# Nanobody variants against Buchnera PheA

The target was the bifunctional chorismate mutase/prephenate dehydratase (PheA) of Buchnera aphidicola subsp. Baizongia pistaciae.

Target sequence: MTLKNALLAFRNAINILDKNLINLLAKRKQLSLNIAHTKVKNNYPVRDIEREQMLLKNLTILGEKHFLNKKYIESLFSIILEDSVLTQKKWIKKYNLNKYKLEKISFLGSFGSYSHLAAQKYAKKHSKILTDKIYKNFSDVITSVEQQQSTYAILPIENQSSGLIIEVYKLLQKTPLFIIGNIYIHANHCLLAKKYTPILKIQKIYSHIQPFKQCSKFISLFPNWKLSNTTSTSEAIQHVAKENDNTIAALGNESYGELNKLEVIAKNISNKRNNITQFIILAQKKTYITNKKTHLKTIILISKKNENCEKIIRNILHKNKITLLKLKYYVTSKVLLEKIFFIEIENIYCIKHILKQFTIEIKCIKILGCF

Starting nanobody, numbered sequentially along the chain: QVQLVESGGGVVQPGRSLRLSCAASGFTFDIFSMGWYRQAPGKQRELVASIRSEGDNTDYAFSVKGRFTISRDNSKNTMYLQMNSLKPEDTAVYYCARGYSWNYEGWFDVWGQGTQVTVSS

Co-folded model of the target and the binder:
Amino acid sequence: MTLKNALLAFRNAINILDKNLINLLAKRKQLSLNIAHTKVKNNYPVRDIEREQMLLKNLTILGEKHFLNKKYIESLFSIILEDSVLTQKKWIKKYNLNKYKLEKISFLGSFGSYSHLAAQKYAKKHSKILTDKIYKNFSDVITSVEQQQSTYAILPIENQSSGLIIEVYKLLQKTPLFIIGNIYIHANHCLLAKKYTPILKIQKIYSHIQPFKQCSKFISLFPNWKLSNTTSTSEAIQHVAKENDNTIAALGNESYGELNKLEVIAKNISNKRNNITQFIILAQKKTYITNKKTHLKTIILISKKNENCEKIIRNILHKNKITLLKLKYYVTSKVLLEKIFFIEIENIYCIKHILKQFTIEIKCIKILGCF
Amino acid sequence: QVQLVESGGGVVQPGRSLRLSCAASGFTFDIFSMGWYRQAPGKQRELVASIRSEGDNTDYAFSVKGRFTISRDNSKNTMYLQMNSLKPEDTAVYYCARGYSWNYEGWFDVWGQGTQVTVSS
């Protein structure tokens, strides 16, 4: 009976110690997750062999001071360390997958197009990891965000050579989406060909009609070149890259040429250097206007048959001391003298008051975005 | 259903004229650019002309500039190609296309079946 009671007491004491051991292992595992958060933020690797070896050495020394076998401690903490590494790897993998799957950006074009470059620039500017979604037309790009299939859309609205992209502006009139930012892309046309292609052996150039116009001075230096129109500069580059032919070249962007392992034969060949395309970013509501501390823009669409509409706009802005940043318009009917205005103004505290004045004097007004 | 139907092709002597039409249906016509492409036997399809949604911006291939005129009538959902001073080199199947065209990118997602134009004596 007395030996039975002593044994039971020792077993109860062991059970208490085992509960404490489990609690400490759980706390250690939670710290491993906190370390994973830090490693992601600083781009450190999960496994640190030198740190792990140092830790094992120190733990075996500590264990021997408490009369624990060295091999026992090594085996025990090797299991604990491997579980820690696995836990961190699983967490980081899940974190990365969730970032890619949660946010998507939609655009028209192809991988390597200027629209794709604009999407990448937007993602980088805002420290985002976005999944690209490519569509066949602007309407589908916008619809993808309206239906919450994607978070963002990016669309071109103006090019310095071609002017306003009226098709996009017409879609902006109808969509409930908001403009939340913009991106500017320089069109840097290059002559691209297979490696070791002498410029004098080139006989045929592929590109879209617009780069041919924009590089016409350079092209005129080679009057024997035959020009072949493609649907895009990306198509032209892909065609030249696919063919085993040292007599053909493409006009297109340097980055996509390099992706397709083409050599830049000539660059900076545009008639004018500053061919900039402005892209806008569209998203669902959740426009975050900071009314106080920032110089934000408000973009307003005004659709009106009114000979004096531009004067009225300027007068309202002047009276209220509002900075006009940009004013653009296009004519929808010369017979009816109809114009659609797109204005950018510096955002201010009393934007609601200014919109009221616009509504009284100009009946067709829509806020497109504040950013 | 989205549809583009070309008409007005035929056989014509060099130096004469033809007018092609493209009737569009099943979509909002006035928010798209339109284009004419052509493909001669054994050759790649090439852009002939394009016109933006309002009709105020046009682009032409170098080989047809000054001879061909693209236009559109958004009230009739129709695009046209007036082809003057036709040459044997203009012999091809001409396709109507819907999409977008600006600066350095054109993207056309819907195509017609094509209409044959033959220039010979």

All structures and binding effects described here were predicted by computation, and none was measured.

Variant 1. What N103V and W107Y did to predicted binding was leave it about as it was. In the binder's CDR3, Asn103 had hydrogen-bonded to target Gln214 and Asn275, whereas valine only rested against target Asn159 and Ser162. Tyr107 kept the tryptophan's contact with target Leu108 and added Gly109. New hydrogen bonds from CDR2 to target Ser162 may have offset the losses. The starting design remained the parent sequence.

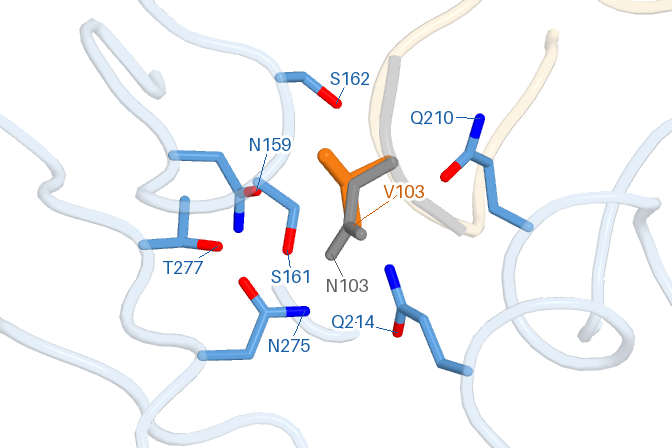
N103V beside target Asn159, Ser162, Gln214 and Asn275, with the old side chain gray, the new one orange and target residues blue. Dashes in these pictures mark polar contacts in a single prediction; the text follows the consensus of the predictions, so the two can differ.

Variant 2. For the binder carrying S53D and Y100H, predicted association with the target was disfavored relative to the parent sequence. Ser53 in CDR2 had lain against target Glu167, while Tyr100 in CDR3 had contacted target Leu108, Asn137, Phe138 and Glu167. The variant could not be placed reliably and was dropped. Repulsion between aspartate and Glu167, or poorer coverage by the smaller histidine ring, could have been responsible.

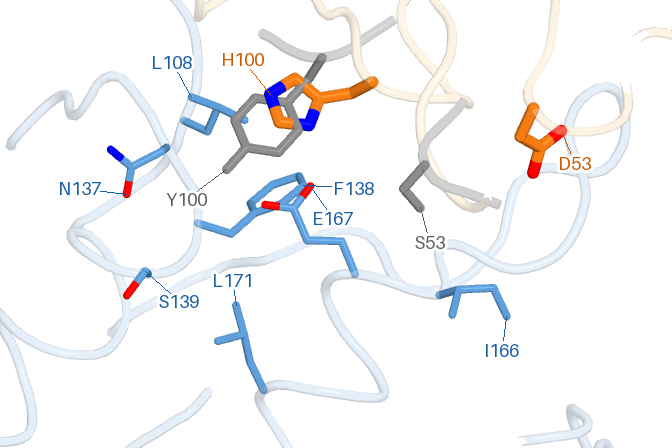
Y100H and S53D with target Leu108, Asn137, Phe138 and Glu167.

Variant 3. In predicted binding, the F32Y, N57F and Y104D variant was improved. In CDR2, Phe57 settled against target Ser162, which asparagine had only grazed. In CDR3, Asp104 gave up the tyrosine's contacts with target Tyr114, Ala187 and Thr277 but hydrogen-bonded to His189, a suitable partner for a carboxylate. Position 32 in CDR1 stayed at the fringe of the interface. No single change could be credited, and all three entered the parent sequence.

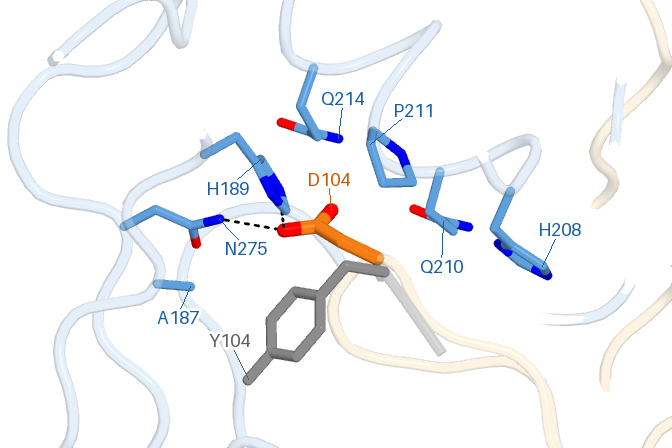
Y104D with target Ala187, His189 and Pro211.

Variant 4. What S53N did to modelled binding was weaken it greatly. The binder's Ser53 had fitted against target Glu167 and bonded to it through its own backbone. No dependable pose emerged with asparagine, which suggested little room for even a modestly larger polar side chain. Serine was kept.

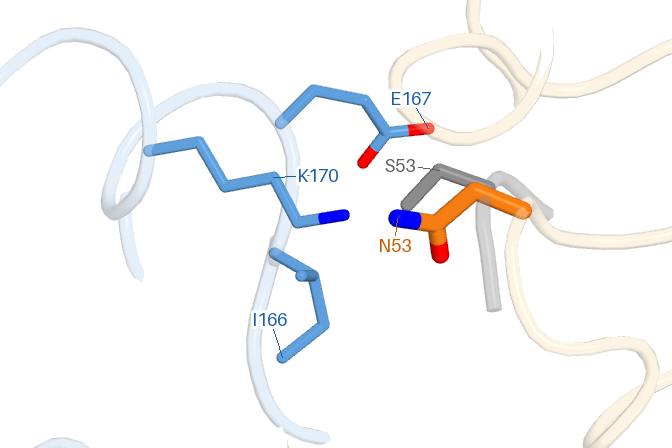
S53N with target Ile166, Glu167 and Lys170.

Variant 5. With D30V and F57N, computed association was strongly disfavored relative to the parent sequence. Asp30 in CDR1 had made a backbone hydrogen bond to target Lys170, and the binder's Phe57 had covered target Ser162. The new arrangement was uncertain, so the cost may have come from removing a negative charge near the lysine, removing the aromatic ring, or both. Neither change was retained.

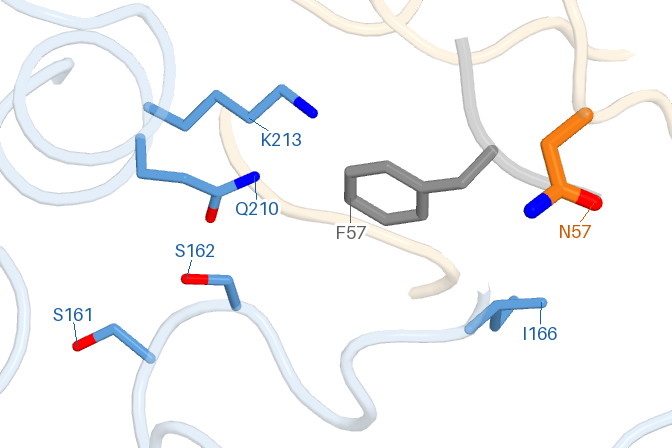
F57N with target Ser161, Ser162 and Ile166.

Variant 6. Binding-wise, the Y32G variant was predicted to be severely impaired. The binder's Tyr32 had only brushed target Asn137, Ser139 and Glu167, and the variant had no reliable pose, so contacts did not explain the size of the loss. An aromatic ring here may support the shape of CDR1, which flexible glycine would loosen. Tyrosine stayed.

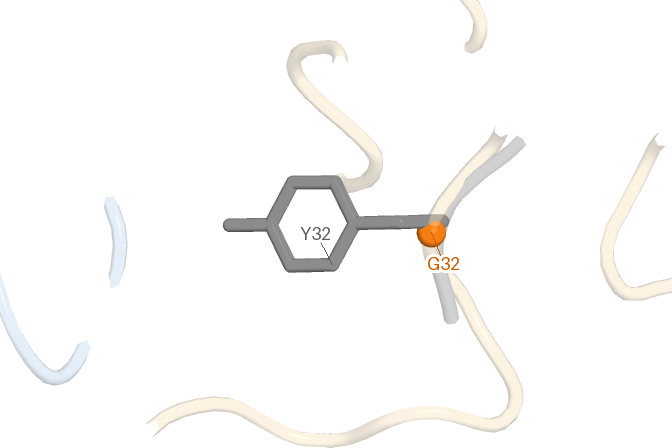
Y32G, with the old binder laid onto the new pose and no target residue near enough to draw.

Variant 7. The computed effect of G106F was to leave binding much as it was. Gly106 in CDR3 had scarcely reached the target, whereas phenylalanine lay against target His208 and Gln210. Elsewhere, binder Ser53 gained a hydrogen bond to target Lys170, but framework Lys65 came close to target Lys213, and those like charges may have cancelled the gains. The parent sequence was unchanged.

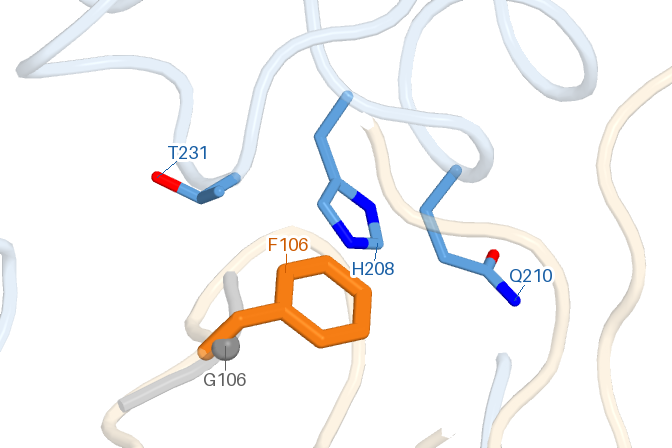
G106F with target His208, Gln210 and Thr231.

Variant 8. For the binder carrying N103E, modelled association was less favorable than for the parent sequence. The binder's Asn103 had hydrogen-bonded to target Asn159 and Thr277, and through its backbone to Ser162. Glutamate gave no trustworthy pose. Its side chain is longer, charged and unable to donate hydrogen bonds, any of which might have suited these neutral polar neighbors poorly. It was not adopted.

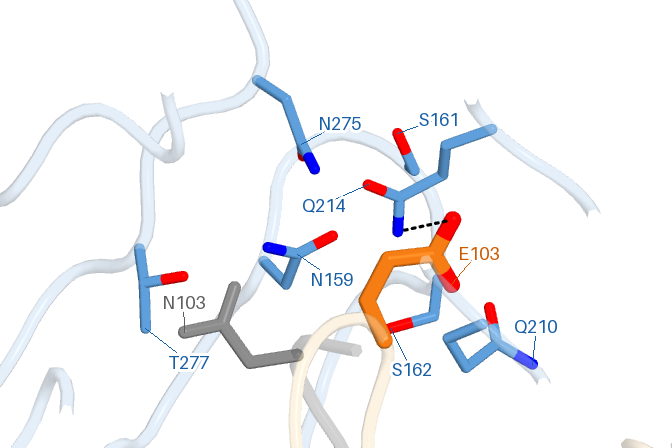
N103E with target Asn159, Ser162 and Thr277.

Variant 9. As for predicted binding, the G106Y variant was improved. Like phenylalanine, tyrosine reached target His208 and Gln210. In CDR2, Arg52 also gained a hydrogen bond and packing with target Ser162, and Asp56 met target Ile166. The hydroxyl may have made the ring more compatible with its polar surroundings, although direct contacts did not explain its advantage over phenylalanine. Tyr106 joined the parent sequence.

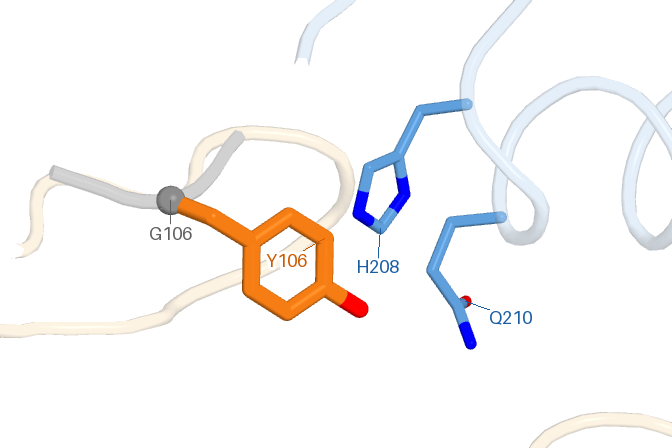
G106Y with target His208 and Gln210.

Variant 10. What S53K did to predicted binding was weaken it sharply. Serine had bonded to target Glu167 and Lys170, while lysine only skimmed target Ser162, Leu164 and Ile166. The binder shifted, losing the bonds from its Asp30 to target Lys170 and from its Ser33 to target Glu167. Despite a charge complementary to Glu167, lysine was probably too long to fit, and the change was discarded.

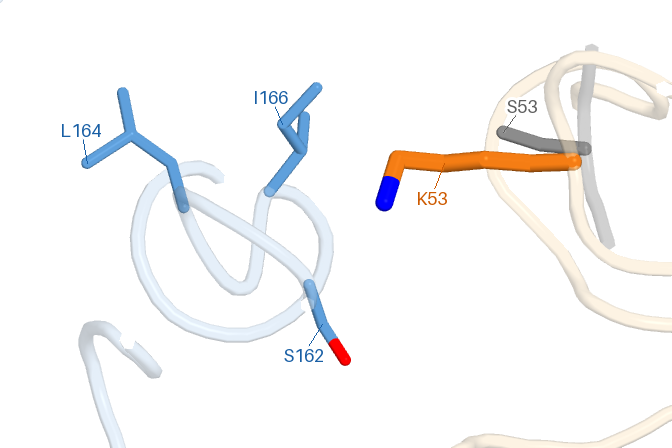
S53K near target Ser162, Leu164 and Ile166, with the old binder laid onto the new pose.

Variant 11. With D59Y and N103E, association was predicted to be heavily disfavored relative to the parent sequence. Asp59 in CDR2 had formed a salt bridge with target Lys213 and a hydrogen bond with Gln210, and tyrosine traded both for contacts with target Ile209. The binder's Glu103 bonded to target His189, Gln214 and Asn275, but its Ser33 lost the bond to target Glu167. Since N103E had already been unfavorable alone, the lost salt bridge may have compounded that penalty. Both changes were dropped.

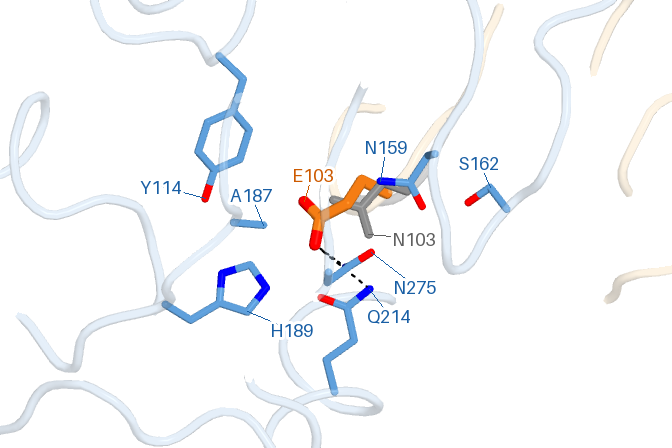
N103E with target Asn159, His189, Gln214 and Asn275.

Variant 12. In modelled binding, the I31D and N103G variant was improved. In CDR1, Ile31 had leaned on target Lys170, whereas aspartate formed a salt bridge with Lys174 one helical turn along. The binder's Gly103 gave up the side-chain bonds to target Gln214 and Asn275 but kept the backbone bond to Ser162. Target Glu167 also gained a salt bridge from binder Arg52 and a hydrogen bond from binder Ser53. Better charge pairing and a less crowded CDR3 were both plausible causes, and the changes entered the parent sequence together.

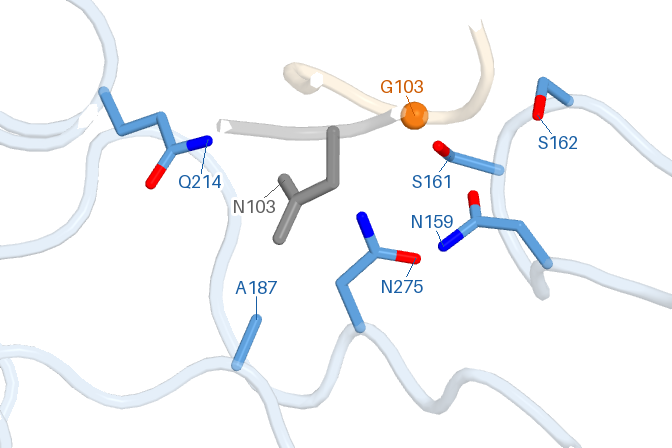
N103G with target Asn159, Ser162, Gln214 and Asn275.

Variant 13. The predicted effect of S53K and G103Q was to weaken binding greatly. Lys53 exchanged serine's hold on target Glu167 for a bond to the backbone of target Leu164. Gln103 reached target Tyr114, Asn275 and Thr277 but lacked the backbone bond to Ser162. The binder moved, and its Asp31 parted from target Lys174. Given variant 10, lysine alone could have accounted for this, leaving glutamine's role unclear. The parent sequence stood.

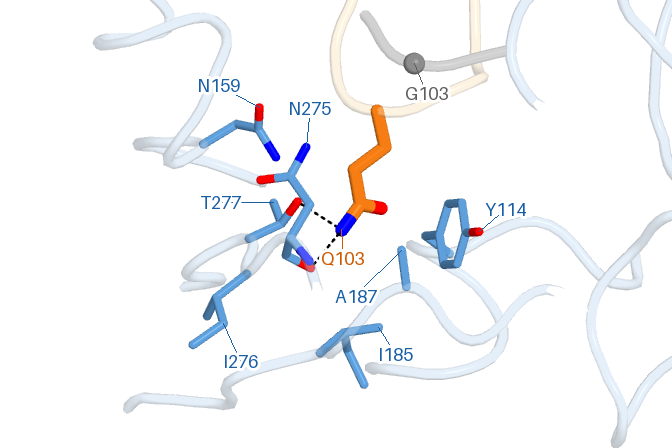
G103Q near target Tyr114, Asn275 and Thr277, with the old binder laid onto the new pose.

Variant 14. For the binder carrying G103T and Y106T, computed association was disfavored relative to the parent sequence. Thr103 bonded to target Asn159 and Asn275 in place of glycine's backbone bond to Ser162. Thr106 bonded to target His208, whereas the tyrosine had by then only grazed Gln210. However, target Glu167 lost its salt bridge with binder Arg52 and a hydrogen bond with binder Ser53, which may have outweighed the new bonds. Neither change was kept.

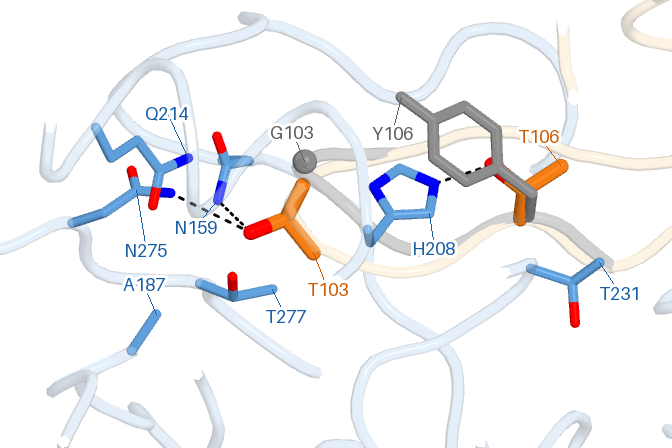
G103T and Y106T near target Asn159, His208 and Asn275, with the old binder laid onto the new pose.

The best design overall was variant 12, carrying I31D, F32Y, N57F, N103G, Y104D and G106Y. Its interface was modelled with confidence, and its predicted binding ranked far above that of the starting nanobody.

Final sequence: QVQLVESGGGVVQPGRSLRLSCAASGFTFDDYSMGWYRQAPGKQRELVASIRSEGDFTDYAFSVKGRFTISRDNSKNTMYLQMNSLKPEDTAVYYCARGYSWGDEYWFDVWGQGTQVTVSS

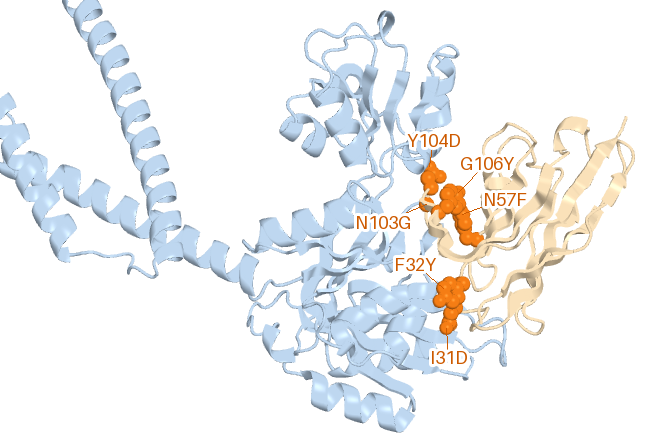
The whole final complex, with the target pale blue, the binder pale orange and side chains that differ from the start as orange spheres.

The predictions favored a binder that matched the charges on the target helix bearing Glu167, Lys170 and Lys174. Binder Ser33, Arg52 and Ser53 held the glutamate, while acidic Glu54 and Asp31 paired with the two lysines. In CDR3, aromatic Tyr100, Trp102 and Trp107 covered the hydrophobic target surface around Leu108, Phe138, Pro156 and Ile165. Binder Phe57 and the backbone of Gly103 met target Ser162, although these two, like Asp31 and Asp104, were introduced only alongside other changes. Single changes supported serine at binder position 53 and tyrosine over glycine at 32 and 106, even though neither ring had much target contact when last examined.

The predictions argued against larger side chains at binder position 53, glycine at 32 and glutamate at 103. They also disfavored variants that gained local hydrogen bonds while loosening the hold on target Glu167.